Target, a ThiS family protein from Clostridia: MNITVQLYPPLKFPDGAEYHQLEVKEGLSIGDLLKRLEAEGAFGDYSYQAVFAMVENDVAINDYILKAGQTVKILLRPAGG

Starting antibody Fv, numbered sequentially along each chain: VH: QVQLVQSGAEVKKPGSSVKVSCKASGGSIRNYIISWVRQAPGQGLEWMGWILAVLDMANYAQKFQGRVIITADESSNTAYMELNSLKSEDTAVYYCAKQNFYIRNAESDDDDRGVDIWGQGTMVTVSS VL: DIVLTQTPLSLPVSLGDQASISCRSSQSLLDSDGDTDLHWYLQKPGQSPKLLIYKVSNRASGVPDRFSGSGSGTDFTLKISRVEAEDLGVYFCSQFTLPNDSTFGAGTKLELK

Computed backbone of the complex, before any changes:
Amino acid sequence: MNITVQLYPPLKFPDGAEYHQLEVKEGLSIGDLLKRLEAEGAFGDYSYQAVFAMVENDVAINDYILKAGQTVKILLRPAGG
Amino acid sequence: QVQLVQSGAEVKKPGSSVKVSCKASGGSIRNYIISWVRQAPGQGLEWMGWILAVLDMANYAQKFQGRVIITADESSNTAYMELNSLKSEDTAVYYCAKQNFYIRNAESDDDDRGVDIWGQGTMVTVSS
Amino acid sequence: DIVLTQTPLSLPVSLGDQASISCRSSQSLLDSDGDTDLHWYLQKPGQSPKLLIYKVSNRASGVPDRFSGSGSGTDFTLKISRVEAEDLGVYFCSQFTLPNDSTFGAGTKLELK
């Protein structure tokens, strides 16, 4: 299935693109996607634990199972307390 | 129905700390964005910060950075707000509120949009 | 750093009047996704605030259709087509965008003439 991944600054794909379409297997979770993107260098020096995901403007947690055609937006977590 | 029940009123001396609890029932705080908002007597609403426990993610208003600590205990289904180094201007009603957001997870097709729950408020009085 | 400016701060009305409350943001609330996290609350005396309108124009559960929200960018409006006694209180606009901070307008007191 195909999904779109959009990275928000300062996150960027290694090629400098803001978004990629990815072919992924059905049943892929947000957690699996984040680990894959970290391994592919999409987060630079940030770990996948420093980001969070949104799907269609809703927060998506790690166990959410992606559906074909969805856009996943990935942002840095706020600095926090 | 989701409900948020807060701890009782407190009277504190300047320089001390207060920790207000916010217990959820009818749902799990793990998946809620819980905001803390205060209201001084006769004044408007002032946001203090929020927490999303499932992501271990929190944010604080600049004014309270370094004085406020917001936490969640999933086992007791309770969020907490601790405010340190209290001053007389910290006298206010303190509210917790579940934000109107939908959280996507493995089991959820439910839509919580249009549902917003506030606790009953906790009066904190800071006086000598 | 977002400031929400509400006008008027006090709005005296007769029952049955149309009421209109403005909220102006110091910067655009339109995010890169085309979404706008501008909300409206009503606080009645002695009560917690209650959500009326979320994301500019969506009525919260149980809110009568005499309430409507509109606007874009920096300028937003809450309208009540026919004011009823239970509508009296203080109205707040608020903005909240993940992962950012939240802010509230100063409030508009809707009260009888």

All structures and outcomes described here were computed, and none was measured experimentally.

## Variant 1: VL P99->M

With VL P99->M, predicted binding improved relative to the starting design. In CDR-L3, both proline and methionine lay against target F52 and P78. The partners were the same, but the longer, flexible side chain may have fitted this nonpolar patch more closely. The variant became the running best.

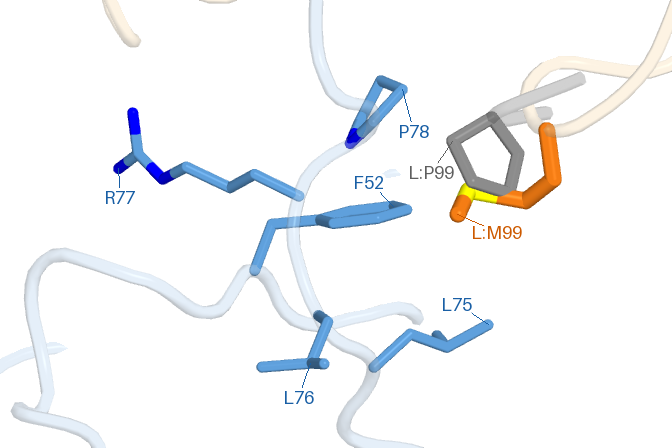
VL P99->M beside target F52, L75, L76, R77 and P78, with the old side chain gray, the new one orange and target residues blue. The close-ups each come from a single predicted structure, whose polar contacts are dashed; the text counts only contacts that most of the models share.

## Variant 2: VH M57->V

Upon VH M57->V, the complex was predicted to form far less readily. The CDR-H2 methionine had touched target F52, R77 and P78. Valine no longer reached F52, and VH W50 lost target P78. Although VL D31 gained polar bonds to target N57 and K73, these apparently could not make up for the shorter side chain. Methionine was retained.

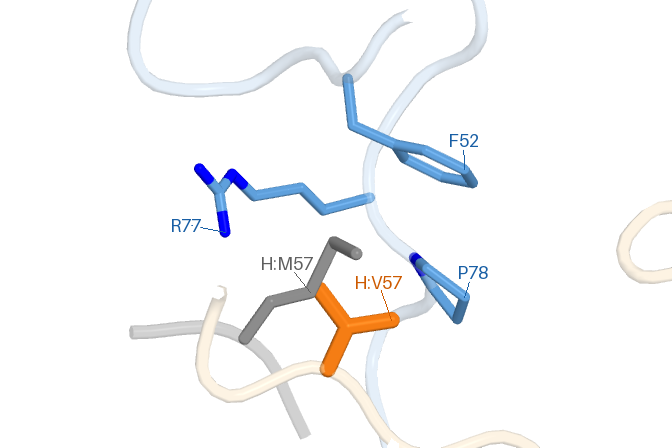
VH M57->V with target F52, R77 and P78.

## Variant 3: VH R113->N/VL L98->Y

With VH R113->N/VL L98->Y, the Fv was expected to bind the target worse. Asparagine removed a CDR-H3 salt bridge to target D58. In CDR-L3, where leucine had only grazed the target, tyrosine rested on target M54, D58 and V59 and hydrogen-bonded to the V59 backbone. VL K55 also paired with D58. Losing arginine may have outweighed these gains, but the replacements were not tested separately, and neither was kept.

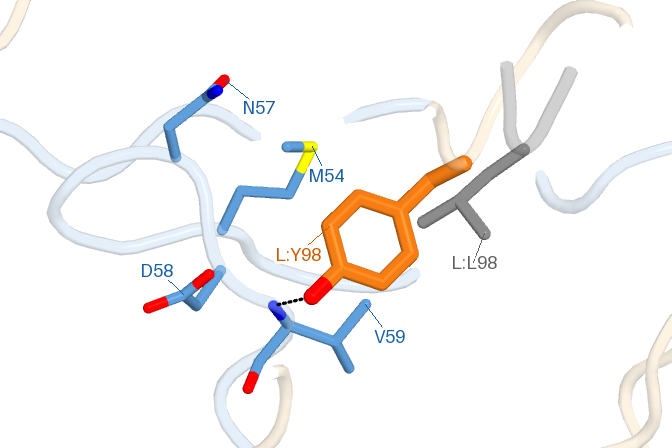
VL L98->Y with target M54, N57, D58 and V59.

## Variant 4: VH L52->R

For VH L52->R, predicted affinity declined sharply from the running best. The CDR-H2 leucine had made marginal contact with target V59. The variant could not be placed reliably on the target, so a poor fit of the long, charged arginine near nonpolar V59 was only a conjecture. Leucine stayed.

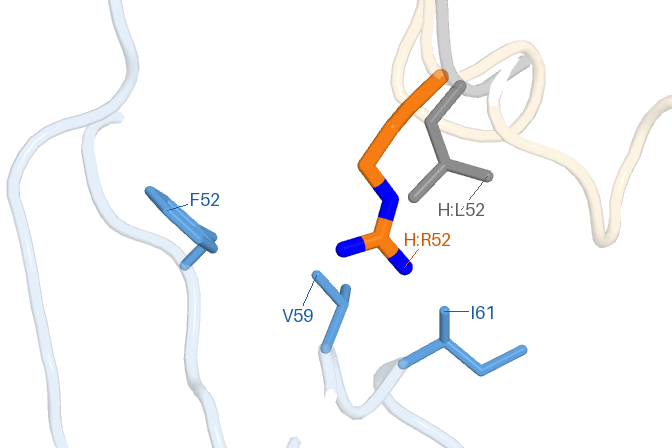
VH L52->R laid onto the earlier design's pose, with target F52, V59 and I61.

## Variant 5: VH Y102->W/VH I103->L

In the VH Y102->W/VH I103->L variant, the modelled hold on the target was weaker. Within CDR-H3, tyrosine had rested against target D58, whereas tryptophan only skimmed D58 and V59. Leucine kept isoleucine's contact with target V59 and added I61. The larger ring may have seated poorly, although either replacement could have been responsible. Both were dropped.

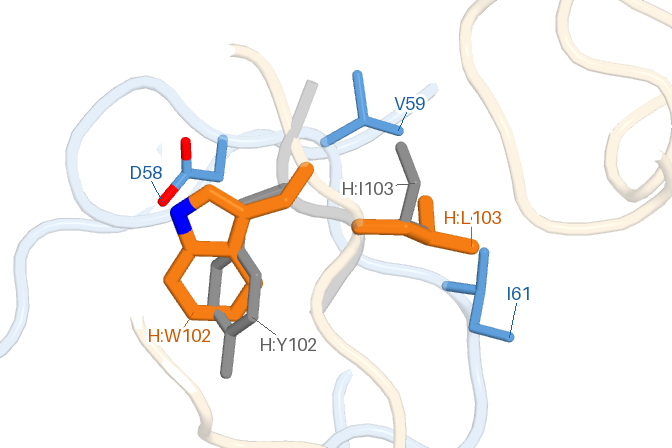
VH Y102->W/VH I103->L with target D58, V59 and I61.

## Variant 6: VH N105->S

In the VH N105->S variant, predicted recognition of the target was better. This CDR-H3 position touched target I61 before and after, so the contacts did not explain the gain. A smaller side chain may have been easier to accommodate there. Serine was carried into the running best.

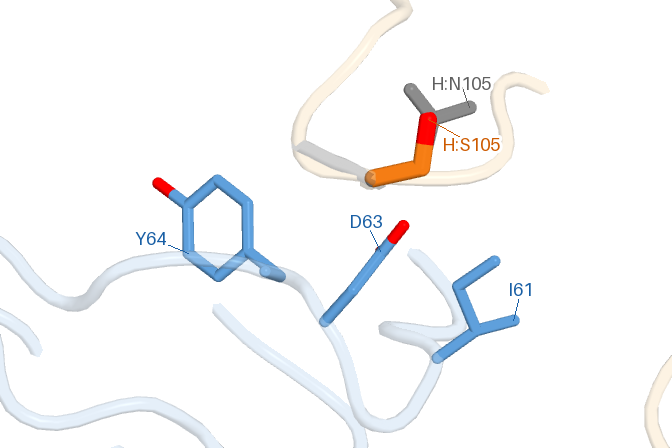
VH N105->S with target I61, D63 and Y64.

## Variant 7: VH N31->L/VL F96->Y

With VH N31->L/VL F96->Y, computed binding improved relative to the running best. Leucine in CDR-H1 only brushed target I61, as asparagine had, and neither aromatic residue in CDR-L3 made lasting contact with the target. The benefit could not be traced to a contact or to either replacement alone. Both were carried forward.

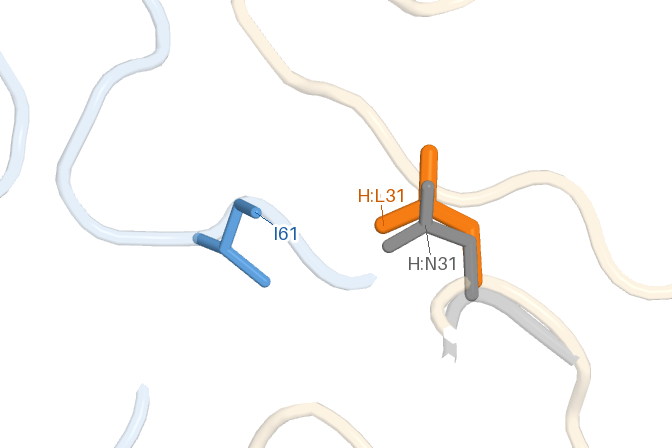
VH N31->L with target I61.

## Variant 8: VH A106->P

Upon VH A106->P, the complex was predicted to form less readily. The CDR-H3 alanine had touched target D63 and hydrogen-bonded to it through its backbone. Proline contacted target I61 and D63 but lost that bond, consistent with its lack of an amide hydrogen. The added packing was apparently insufficient compensation, and alanine was retained.

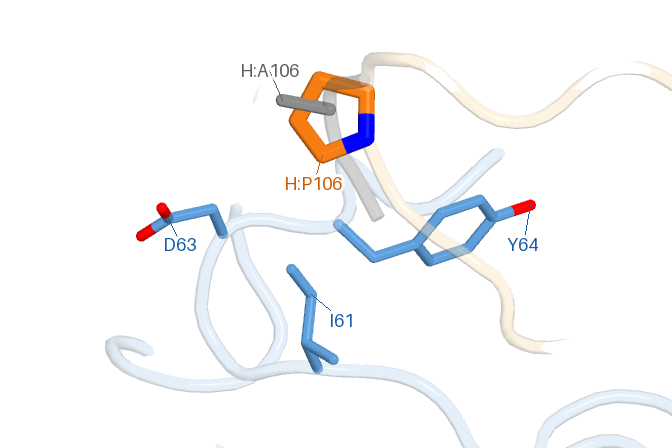
VH A106->P with target I61, D63 and Y64.

## Variant 9: VH A106->P/VL D35->I

With VH A106->P/VL D35->I, the Fv was expected to bind far worse. Proline again removed the backbone bond to target D63. In CDR-L1, isoleucine exchanged aspartate's hydrogen bond to target N57 for simple packing. The decline exceeded that with proline alone, suggesting that N57 was better served by a polar partner. Neither replacement was adopted.

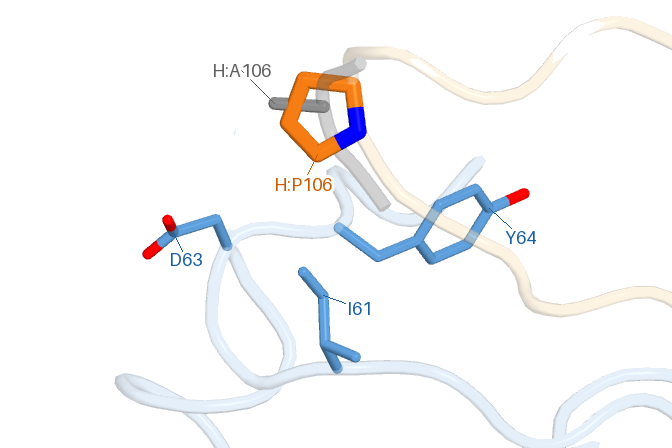
VH A106->P in the paired variant, with target I61, D63 and Y64.

## Variant 10: VH L55->A/VH I103->Y

For VH L55->A/VH I103->Y, predicted affinity fell far below that of the running best. Alanine preserved the CDR-H2 backbone bond to target R77 but gave up leucine's contact with I61. Tyrosine in CDR-H3 reached target I61 as well as V59, while its neighbours suffered: VH Y102 lost target D58, and VH R104 lost its hydrogen bond to target Y64. Reduced packing, a crowded loop or both could have been responsible. The pair was discarded.

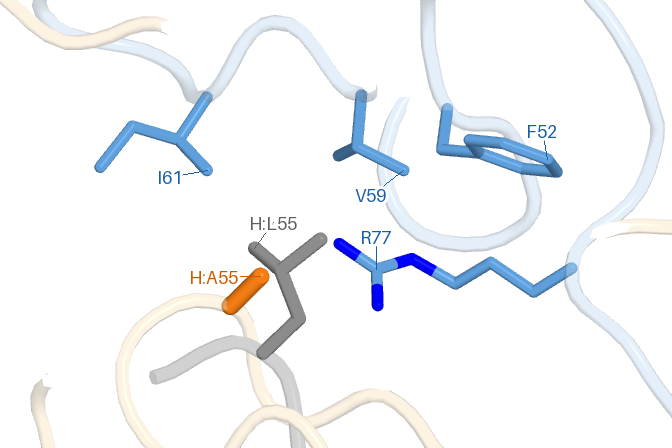
VH L55->A with target F52, V59, I61 and R77.

## Variant 11: VL D37->N

In the VL D37->N variant, the modelled hold on the target was essentially unchanged. Neither residue at this CDR-L1 position engaged the target consistently, which may explain why removing the charge mattered little. VL M99 lost its contacts with target F52 and P78 without an evident net penalty. The running best kept aspartate.

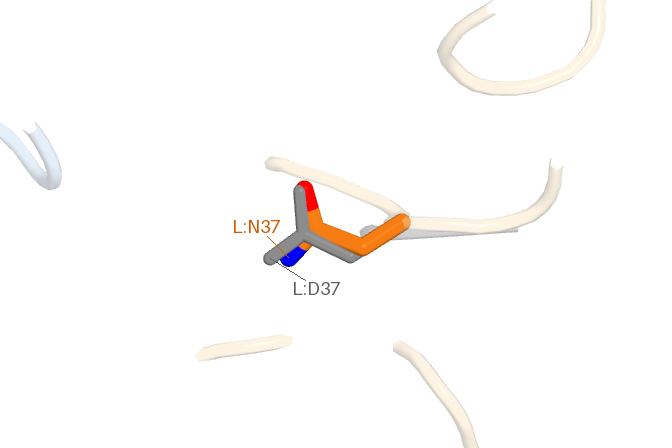
VL D37->N, with no target residue close enough to be drawn.

## Variant 12: VH V54->M

In the VH V54->M variant, predicted recognition was poorer. Both CDR-H2 side chains met target I61, but other contacts shifted. Among the losses were VH I103 against target V59 and the hydrogen bond from VH R104 to target Y64. Gains included a backbone bond between VH Y102 and target V59 and a salt bridge between VH D109 and target K67. The longer side chain may have disturbed the seating of CDR-H3. Valine stayed.

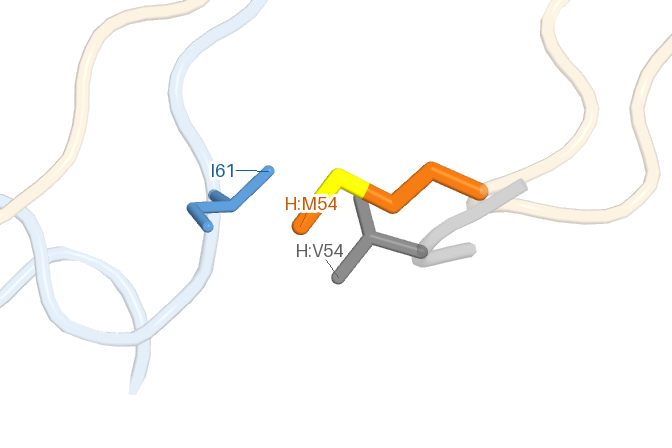
VH V54->M with target I61.

## Variant 13: VH R30->S/VH S105->L

With VH R30->S/VH S105->L, computed binding deteriorated greatly relative to the running best. Serine in CDR-H1 lost arginine's glancing contact with target I61. Leucine in CDR-H3 still touched I61, but VH I103 lost target V59 and VH A106 lost its backbone bond to target D63. Bulk at VH 105 plausibly displaced the loop, although its effect was not isolated. Neither replacement was kept.

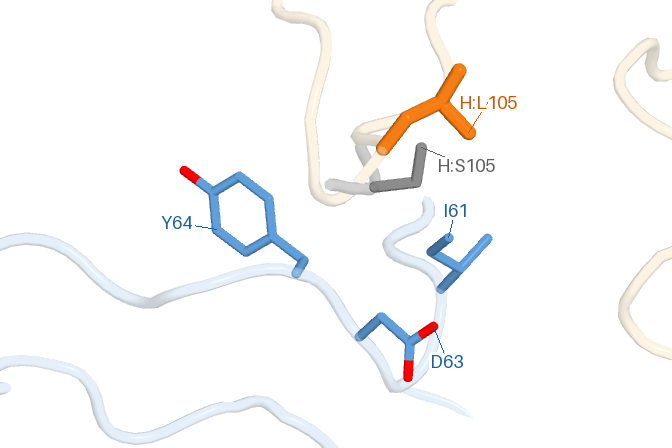
VH S105->L with target I61, D63 and Y64.

## Variant 14: VH D111->S

Upon VH D111->S, the complex was predicted to form about as readily as before. This CDR-H3 position had no persistent target partner with either side chain, suggesting that its charge contributed little. The running best was left as it was.

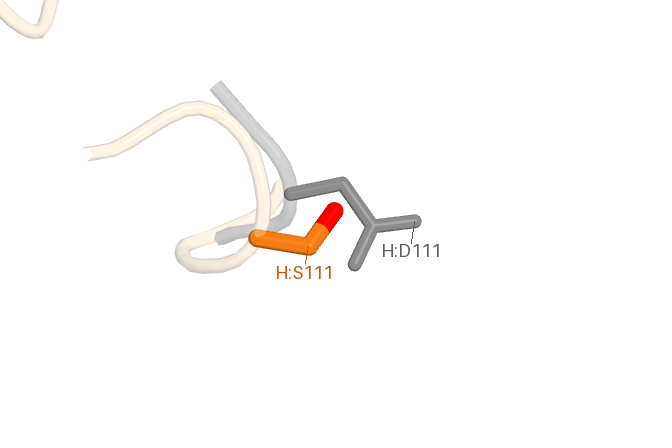
VH D111->S, with no target residue near enough to be shown.

## Variant 15: VH L52->R

When VH L52->R was made again, now on the updated running best, the Fv was expected to bind far worse. Arginine, like leucine, scarcely reached target V59. However, VH L55, N59 and Y60 lost their contacts with target I61, P78 and G80, respectively. The added length and charge may have unsettled CDR-H2 and the adjoining framework. Leucine was again retained.

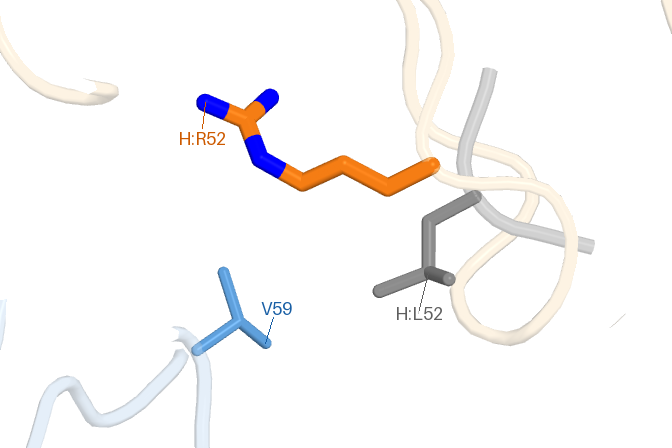
VH L52->R with target V59.

## Variant 16: VH R113->F

For VH R113->F, predicted affinity declined from the running best. Phenylalanine removed the CDR-H3 salt bridge to target D58 and found no stable contact of its own, while VH R104 lost its hydrogen bond to target Y64. In agreement with variant 3, this suggested that a positive charge opposite D58 was useful. Arginine was kept.

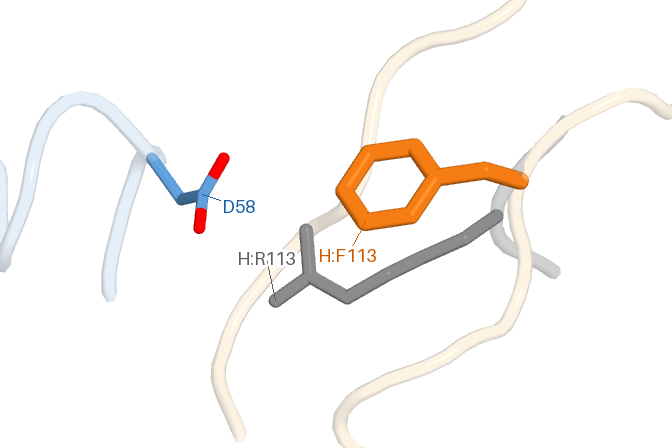
VH R113->F with target D58.

## Overall best design

The overall best design combined VL P99->M/VH N105->S/VH N31->L/VL F96->Y. It was predicted to bind far better than the starting Fv, and its interface was modelled with confidence.

Final sequence: VH: QVQLVQSGAEVKKPGSSVKVSCKASGGSIRLYIISWVRQAPGQGLEWMGWILAVLDMANYAQKFQGRVIITADESSNTAYMELNSLKSEDTAVYYCAKQNFYIRSAESDDDDRGVDIWGQGTMVTVSS VL: DIVLTQTPLSLPVSLGDQASISCRSSQSLLDSDGDTDLHWYLQKPGQSPKLLIYKVSNRASGVPDRFSGSGSGTDFTLKISRVEAEDLGVYFCSQYTLMNDSTFGAGTKLELK

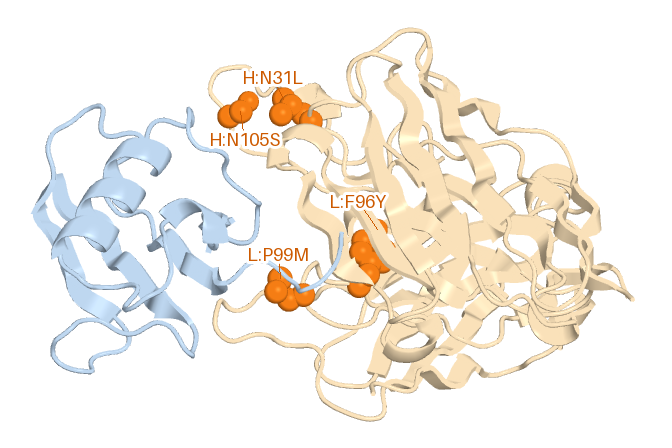
The whole final complex, with the target pale blue, the binder pale orange and side chains that differ from the start as orange spheres.

## What the predictions favored

CDR-H3 carried much of the modelled interface along target V55 to Y64. VH R104, which was never varied, formed a salt bridge with target D58, backbone bonds with V59 and I61, and hydrogen bonds with V55 and Y64. Around it, the predictions favored a small serine at VH 105, a backbone amide at VH 106 for target D63, and arginine at VH 113 for target D58. VH Y102 and I103 were preferred as a pair.

Nonpolar target surfaces suited nonpolar side chains of matching size: VH V54 and L55 against target I61, and long, flexible methionines at VH 57 and VL 99 against target F52 and P78. Polar contacts came from VL D35 to target N57 and from the untested VL D33 to target K73. VH L31 and VL Y96 were supported only jointly.

The predictions disfavored arginine at VH 52, a longer side chain at VH 54, a shorter one at VH 57, proline at VH 106 and loss of the charge at VH 113. Paired replacements also argued, less directly, against truncation at VH 55, bulk at VH 105 and a nonpolar residue at VL 35.